# Interface substitutions in a nanobody designed against 2-succinyl-6-hydroxy-2,4-cyclohexadiene-1-carboxylate synthase

The starting design was a 115-residue nanobody (VHH), modelled with all three complementarity-determining regions (CDRs) against a patch of helices and loops on 2-succinyl-6-hydroxy-2,4-cyclohexadiene-1-carboxylate synthase. Nothing was measured; all structures and binding effects were predicted by a model.

Target: MTAPLSVSHHPGAGRPVVFLHGLASRGRLDWPESEWEAVLGGRPRVVIDLPAHGDSIALGTATTSAVIDAIAASIRAAVGEQEVDLVGYSLGARLAWDVACRPDLAVRRLVLGGLSAGEPFSFVDLPAARASLADGSAPDDPLTGTILGMVSMPGNRPADLLDLIEGLAAEPFVADRSGPSVPVLLIGGVDDGMAAGIDDLAALLADARTRRVPGDHLAALHAPEFRTAVWEFLAD

Starting design: QLQLVESGGGLVQAGGSMRLSCAASRNINKFAIGWHRQAPGKQRELVAKIFIDFLNYADSVKGRFTISRDNTKNTVYLQMNSLKVEDTAVYYCAAAKSNDNWDYWGQGTQVTVSS

Predicted complex (target, then binder):
Amino acid sequence: MTAPLSVSHHPGAGRPVVFLHGLASRGRLDWPESEWEAVLGGRPRVVIDLPAHGDSIALGTATTSAVIDAIAASIRAAVGEQEVDLVGYSLGARLAWDVACRPDLAVRRLVLGGLSAGEPFSFVDLPAARASLADGSAPDDPLTGTILGMVSMPGNRPADLLDLIEGLAAEPFVADRSGPSVPVLLIGGVDDGMAAGIDDLAALLADARTRRVPGDHLAALHAPEFRTAVWEFLAD
Amino acid sequence: QLQLVESGGGLVQAGGSMRLSCAASRNINKFAIGWHRQAPGKQRELVAKIFIDFLNYADSVKGRFTISRDNTKNTVYLQMNSLKVEDTAVYYCAAAKSNDNWDYWGQGTQVTVSS
């Protein structure tokens, strides 16, 4: 089985750490080497670009299940059957929740940053967003406007990202008691409305705890407190 | 499933203010919550919606009405200021898991604005 996603594999010693970035970002932006190289004590880092992001090909409107399959295949291509720790932020956290449940992967510990209890992609007005790409019209809906702005940032492929959002919305996030059974750390910025529900999410899991760090949805990821919390939780 | 109960309606003079509350039977973090209203002889219309920190308002109430939520109390509020006779309606709280799919409804509360 080939790995369809672009992976930056940073070699080292010990258990690998796998990183999944948020919507409209990419591995090197959310998980820059300058912030993460020293934090994990020289452990290998596997930094994945999600479908339609960075150097990864688009999967069109492939559903969430297909995205999870592509992530799992890319992890196995990078580390074989080796046990990993898994870190996801925002969209990457939503996907990491399901990746950690895969029977064909050995996930020891799971970090979920900026995770929303709701499924924001189900509220995007995709027809309005696509019309805006074609004719420059502004959508009335604030969420749709925010998503459109993000996918349109330089370096992104807006049409491909809207197709991805459509596919993700077809199999929306449903948090319930059948979630990951491994130890979980949920991290949310104190000013991040997206992460307002992380205590309720933790209550659904067998072995979870929450941590608050400074910042809003974007700033919290890059806060030193975020890296410290991850380092402490993932210590060998 | 999810139950929604409105309160705070009643009679108010034009120019006055009123706050409506919508109490949910459980956690509402995954829902969009909307206030709708139905005036006599008119179709029900969305007045205000909140999802996470994203707020939407009908043009007819913009600048006069404010929607907010308190996740610790599972409650959504509609603060209505500068009320007009035209605001007279039954106000309903509703919840959706996706855009335009209002699956859960309260029983409604009457707001009557007198001149």

Numbering is sequential along each chain and follows no antibody scheme. Residues cited below with numbers above 115 belong to the target, and the rest to the binder.

In CDR1, N27 and N29 hydrogen-bonded to target D200, and A32 rested against target F123. CDR2 supplied much of the nonpolar contact: F51 lay against target P120, F123 and L143, I52 against G193 and M194, and F54 against P142, L143 and T146. N56 added a hydrogen bond to target D141. In CDR3, S98 touched target S122, while N99 formed a main-chain hydrogen bond with the S122 backbone and leaned on F123.

Each mutant was built on and compared with the best design so far, termed the template.

## The D200 contact and the nonpolar face of CDR2

Per the model, binding after N27H/F54Y/N99G fell far below that of the template. H27 still touched target D200 but lacked the hydrogen bond, and Y54 kept P142 and L143 while losing T146. G99 retained the backbone bond to S122 but left F123, and S98 also lost its contact with S122. No single substitution could be blamed, and none was kept.

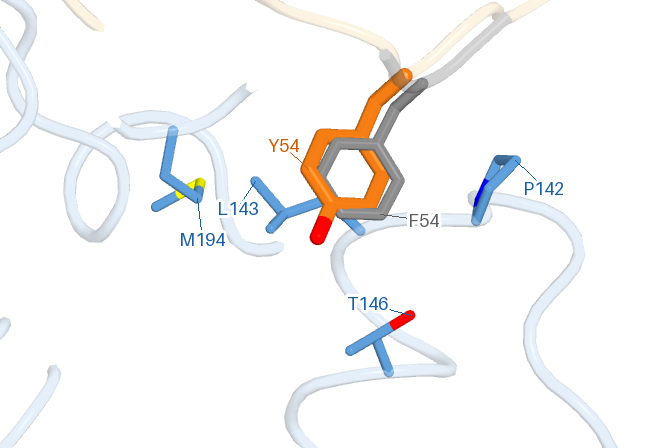
F54Y is shown with target P142, L143, T146 and M194, with the old side chain gray, the new one orange and target residues blue. The close-ups each come from a single predicted structure, whose polar contacts are dashed; the text counts only contacts that most of the models share.

The N29S change seemed to do little to predicted binding and was not retained. Serine preserved the hydrogen bond to target D200, suggesting that a hydroxyl could replace the amide as a donor to the carboxylate. Elsewhere, F51 gained contact with target G118, and S98 lost S122.

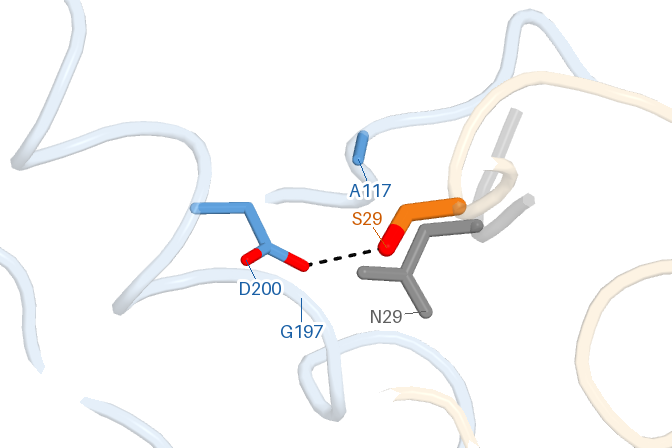
N29S is shown with target A117, G197 and D200.

With the template as the baseline, F51R sharply lowered predicted affinity and was discarded. The mutant could not be placed reliably, so its contacts were unknown. Phenylalanine had met target P120, F123 and L143, a nonpolar cluster that would probably offer little compensation for burying a charge.

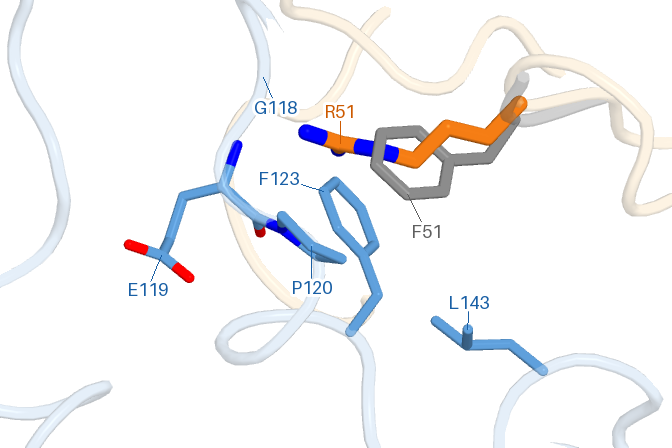
F51R, overlaid on the template's pose, is shown with target G118, E119, P120, F123 and L143.

The I52Y variant was predicted to be far less able to bind and was also discarded. Its position on the target was uncertain. Isoleucine had fitted against the target loop at G193 and M194, where a longer, rigid phenol may have lacked room.

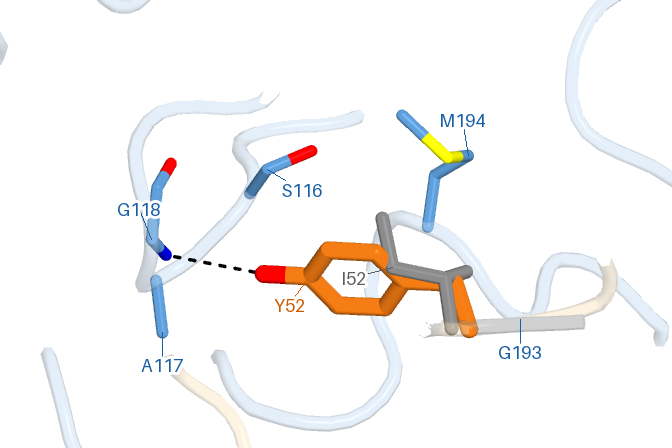
I52Y is shown with target S116, A117, G118, G193 and M194.

Checked in silico, F51I/F54W/K97T looked equivalent to the template, which was kept. The smaller I51 held target F123 and L143 but lost P120, whereas the larger W54 added M194 to the contacts of F54. T97, like lysine, only grazed S122 and F123. Elsewhere, N29 reached target A117 and I52 reached G118 and P120, while the N56–D141 bond and S98–S122 contact disappeared. These gains and losses may have offset one another.

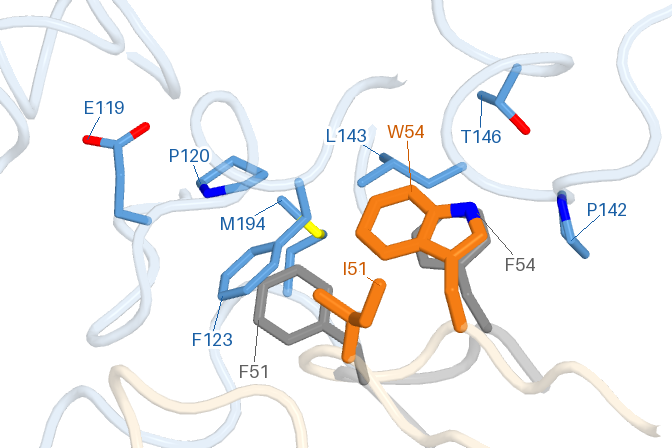
F54W and F51I are shown with target E119, P120, F123, P142, L143, T146 and M194.

## Around target F123

Modelled binding after N99G alone moved neither up nor down appreciably, and the template stood. Contact with target F123 was lost, as was that between S98 and S122, but the backbone bond to S122, which needs no side chain, survived. The earlier drop with N27H/F54Y/N99G therefore probably arose from the other substitutions or from the combination.

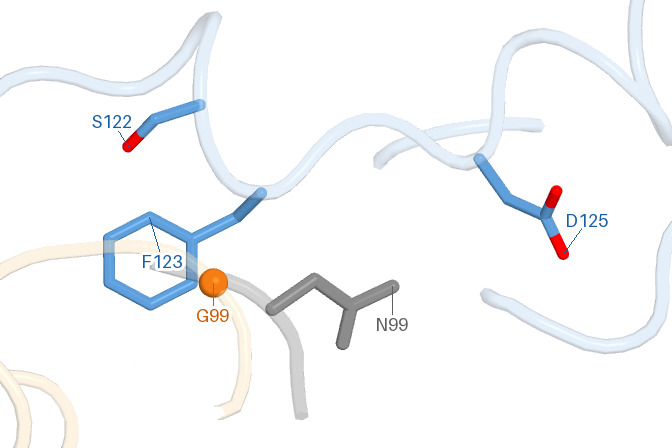
N99G is shown with target S122, F123 and D125.

The A32I change seemed to hurt predicted binding severely and was rejected. No dependable arrangement of the complex emerged. Because the alanine methyl group already reached target F123, a larger, branched side chain may have crowded the ring.

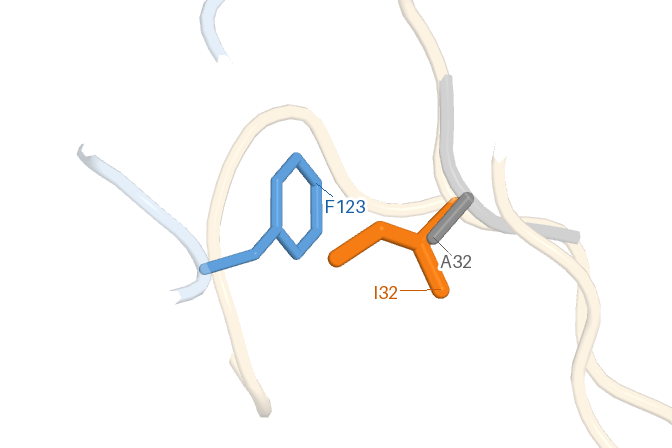
A32I, overlaid on the template's pose, is shown with target F123.

Relative to the template, F51V/D53Y/A96V greatly reduced computed affinity and was set aside. Its binding mode was unresolved. V51 offered less surface for target P120, F123 and L143, while Y53 and V96 added bulk where the original residues had only skimmed G193 and F123, respectively. Any of these changes could have contributed.

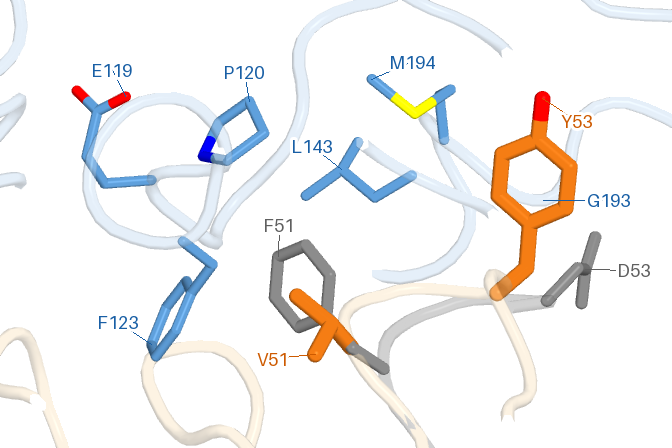
F51V and D53Y are shown with target E119, P120, F123, L143, G193 and M194.

## The CDR1 side of the interface

The N29H variant was predicted to be better able to bind and became the template. Histidine kept the hydrogen bond that asparagine had made to target D200 and also settled against A196, G197 and D200. Since serine had kept the bond without benefit, the gain plausibly came from the imidazole ring covering more of this helical surface.

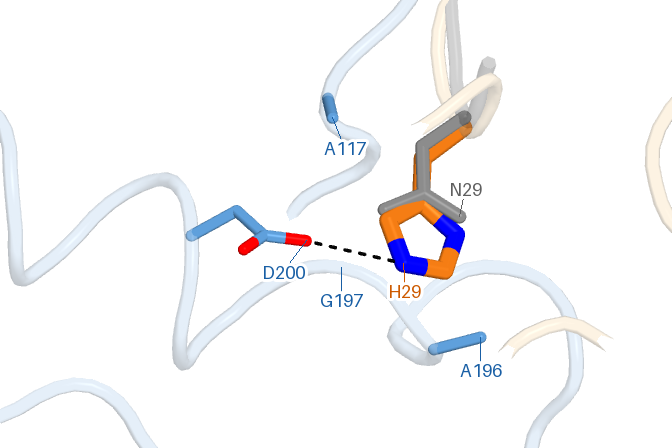
N29H is shown with target A117, A196, G197 and D200.

Evaluated computationally, A32G looked neutral and was not adopted. Removing the methyl group left only a faint contact with target F123, suggesting that this packing mattered less than keeping position 32 small.

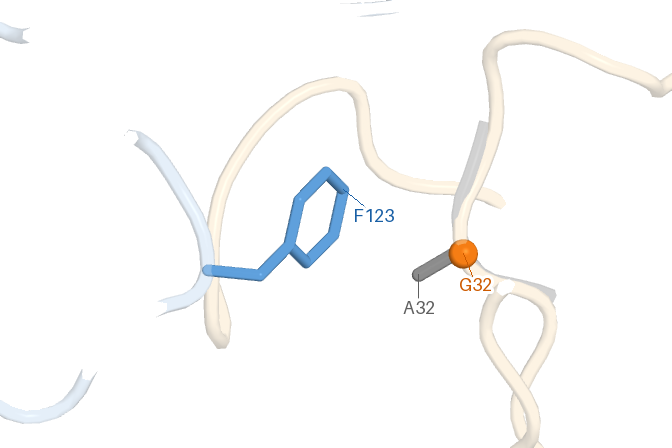
A32G is shown with target F123.

Per the model, binding after K30E moved upward, and the substitution joined N29H in the template. Lysine had only brushed target A117 and G118, whereas glutamate rested against A117. The shorter side chain may have fitted this loop better, but no salt bridge appeared, and the contacts did not reveal whether the charge reversal mattered.

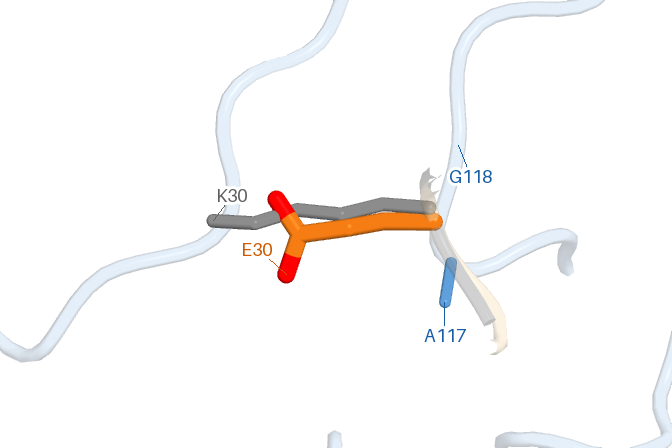
K30E is shown with target A117 and G118.

## The surfaces facing target S122, F123 and P142

The K97Y change seemed to hurt modelled binding and was dropped. Tyrosine, like lysine, made only marginal contact with target S122 and F123, so the contacts did not explain the decline.

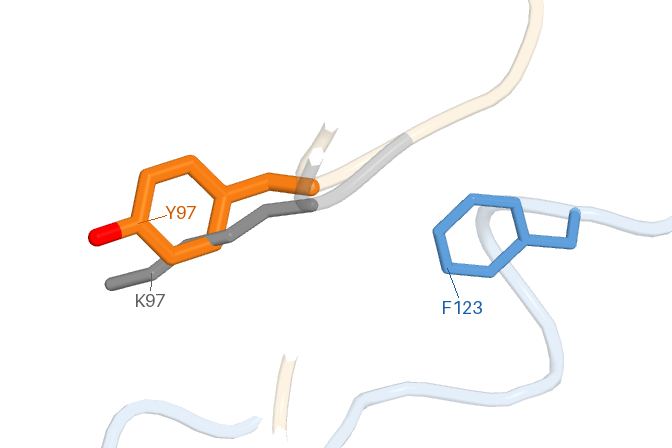
K97Y is shown with target F123.

With the template as the baseline, F51Y/K97L/D100K raised predicted affinity, and all three substitutions were carried forward. In this template F51 had touched only target P120 and F123; Y51 kept an aromatic ring there and also reached L143. L97 remained at the fringe of S122 and F123, and position 100 had no stable target contact before or after. N56 exchanged its hydrogen bond to target D141 for packing against P142, and N99 gained a hydrogen bond to the V124 backbone. Fuller coverage of the nonpolar cluster may have helped, although no substitution was tested alone.

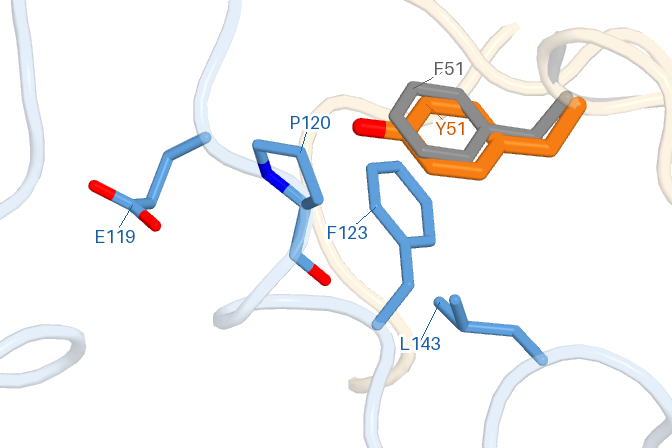
F51Y is shown with target E119, P120, F123 and L143.

The F54V/L55Q/S98R variant was predicted to be much less able to bind and was rejected. The model found no trustworthy placement for it. Valine removed the ring that had covered target P142, L143 and T146, glutamine replaced a leucine that scarcely reached P142, and arginine put bulk and charge where serine had met S122. Their effects could not be separated.

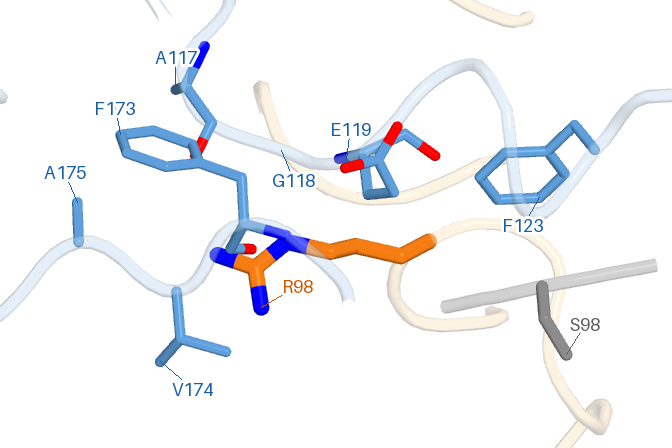
S98R, overlaid on the template's pose, is shown with target A117, G118, E119, F123, F173, V174 and A175.

Checked in silico, L55V made little difference and was not kept. Both side chains lay at the very edge of contact with target P142, consistent with a peripheral position.

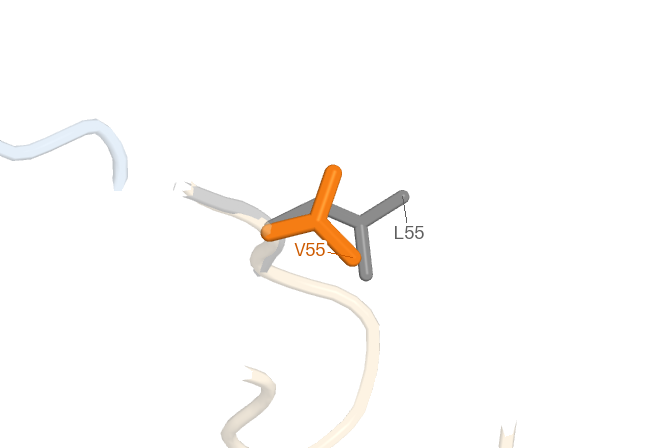
L55V is shown with no target residue near enough to be drawn.

Computed binding after A32L moved steeply downward, so alanine was retained. Leucine still touched target F123, but other CDR1 contacts changed. N27 and H29 lost their packing on target D200, H29 lost its hydrogen bond to it, and the negative charge of E30 came close to that carboxylate. A new hydrogen bond from H29 to the G197 backbone and a salt bridge from binder K62 to target D140 evidently did not compensate. Together with A32I, this suggested that bulk at position 32 disturbed the seating of the loop.

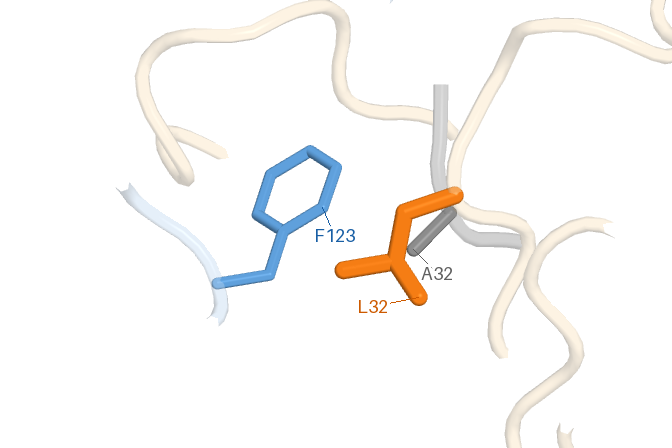
A32L is shown with target F123.

The N99R change seemed to leave predicted binding about the same and was not adopted. Arginine kept the backbone bond to target S122 and the contact with F123, and added packing and a salt bridge with D125. However, it gave up asparagine's hydrogen bonds to the F123 and V124 backbone, which may have cancelled any benefit.

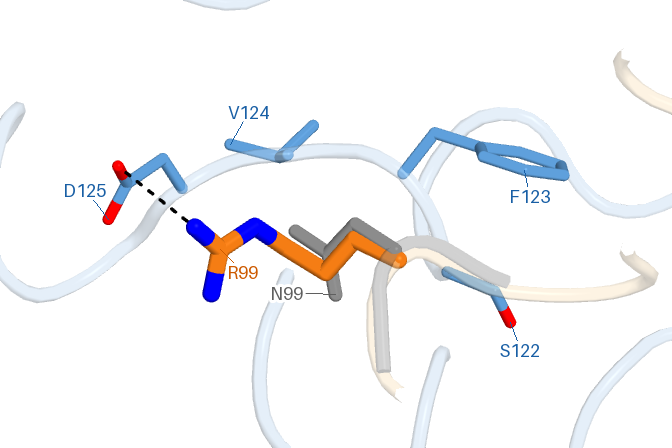
N99R is shown with target S122, F123, V124 and D125.

## The interface as a whole

The best design carried N29H/K30E/F51Y/K97L/D100K. Its predicted binding was far better than that of the starting design, and its interface was modelled with confidence.

Final design: QLQLVESGGGLVQAGGSMRLSCAASRNIHEFAIGWHRQAPGKQRELVAKIYIDFLNYADSVKGRFTISRDNTKNTVYLQMNSLKVEDTAVYYCAAALSNKNWDYWGQGTQVTVSS

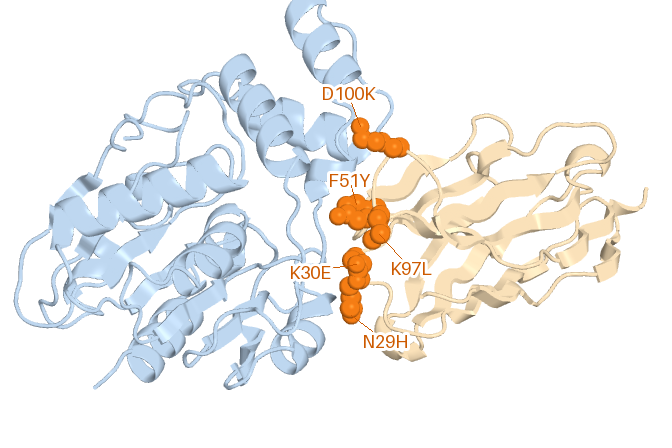
The final complex is shown with the target pale blue, the binder pale orange and side chains that differ from the start as orange spheres.

The predictions favored a largely nonpolar CDR2 face: an aromatic residue at binder position 51 against target P120, F123 and L143, isoleucine at 52 against G193 and M194, and phenylalanine at 54 against P142, L143 and T146. I51 and W54 were tolerated in combination. In CDR1, they favored N27 beside target D200, a histidine at 29 that both hydrogen-bonded and packed, glutamate at 30 against A117, and alanine or glycine at 32. In CDR3, the backbone bond from position 99 to target S122 persisted with each side chain tried, while L97 and K100 were supported only together with Y51.

The predictions argued against bulk at position 32, arginine at 51, and tyrosine at 52 or 97. Valine at 51 or 54, histidine at 27, tyrosine at 54 and arginine at 98 also warranted caution, although each appeared only alongside other substitutions.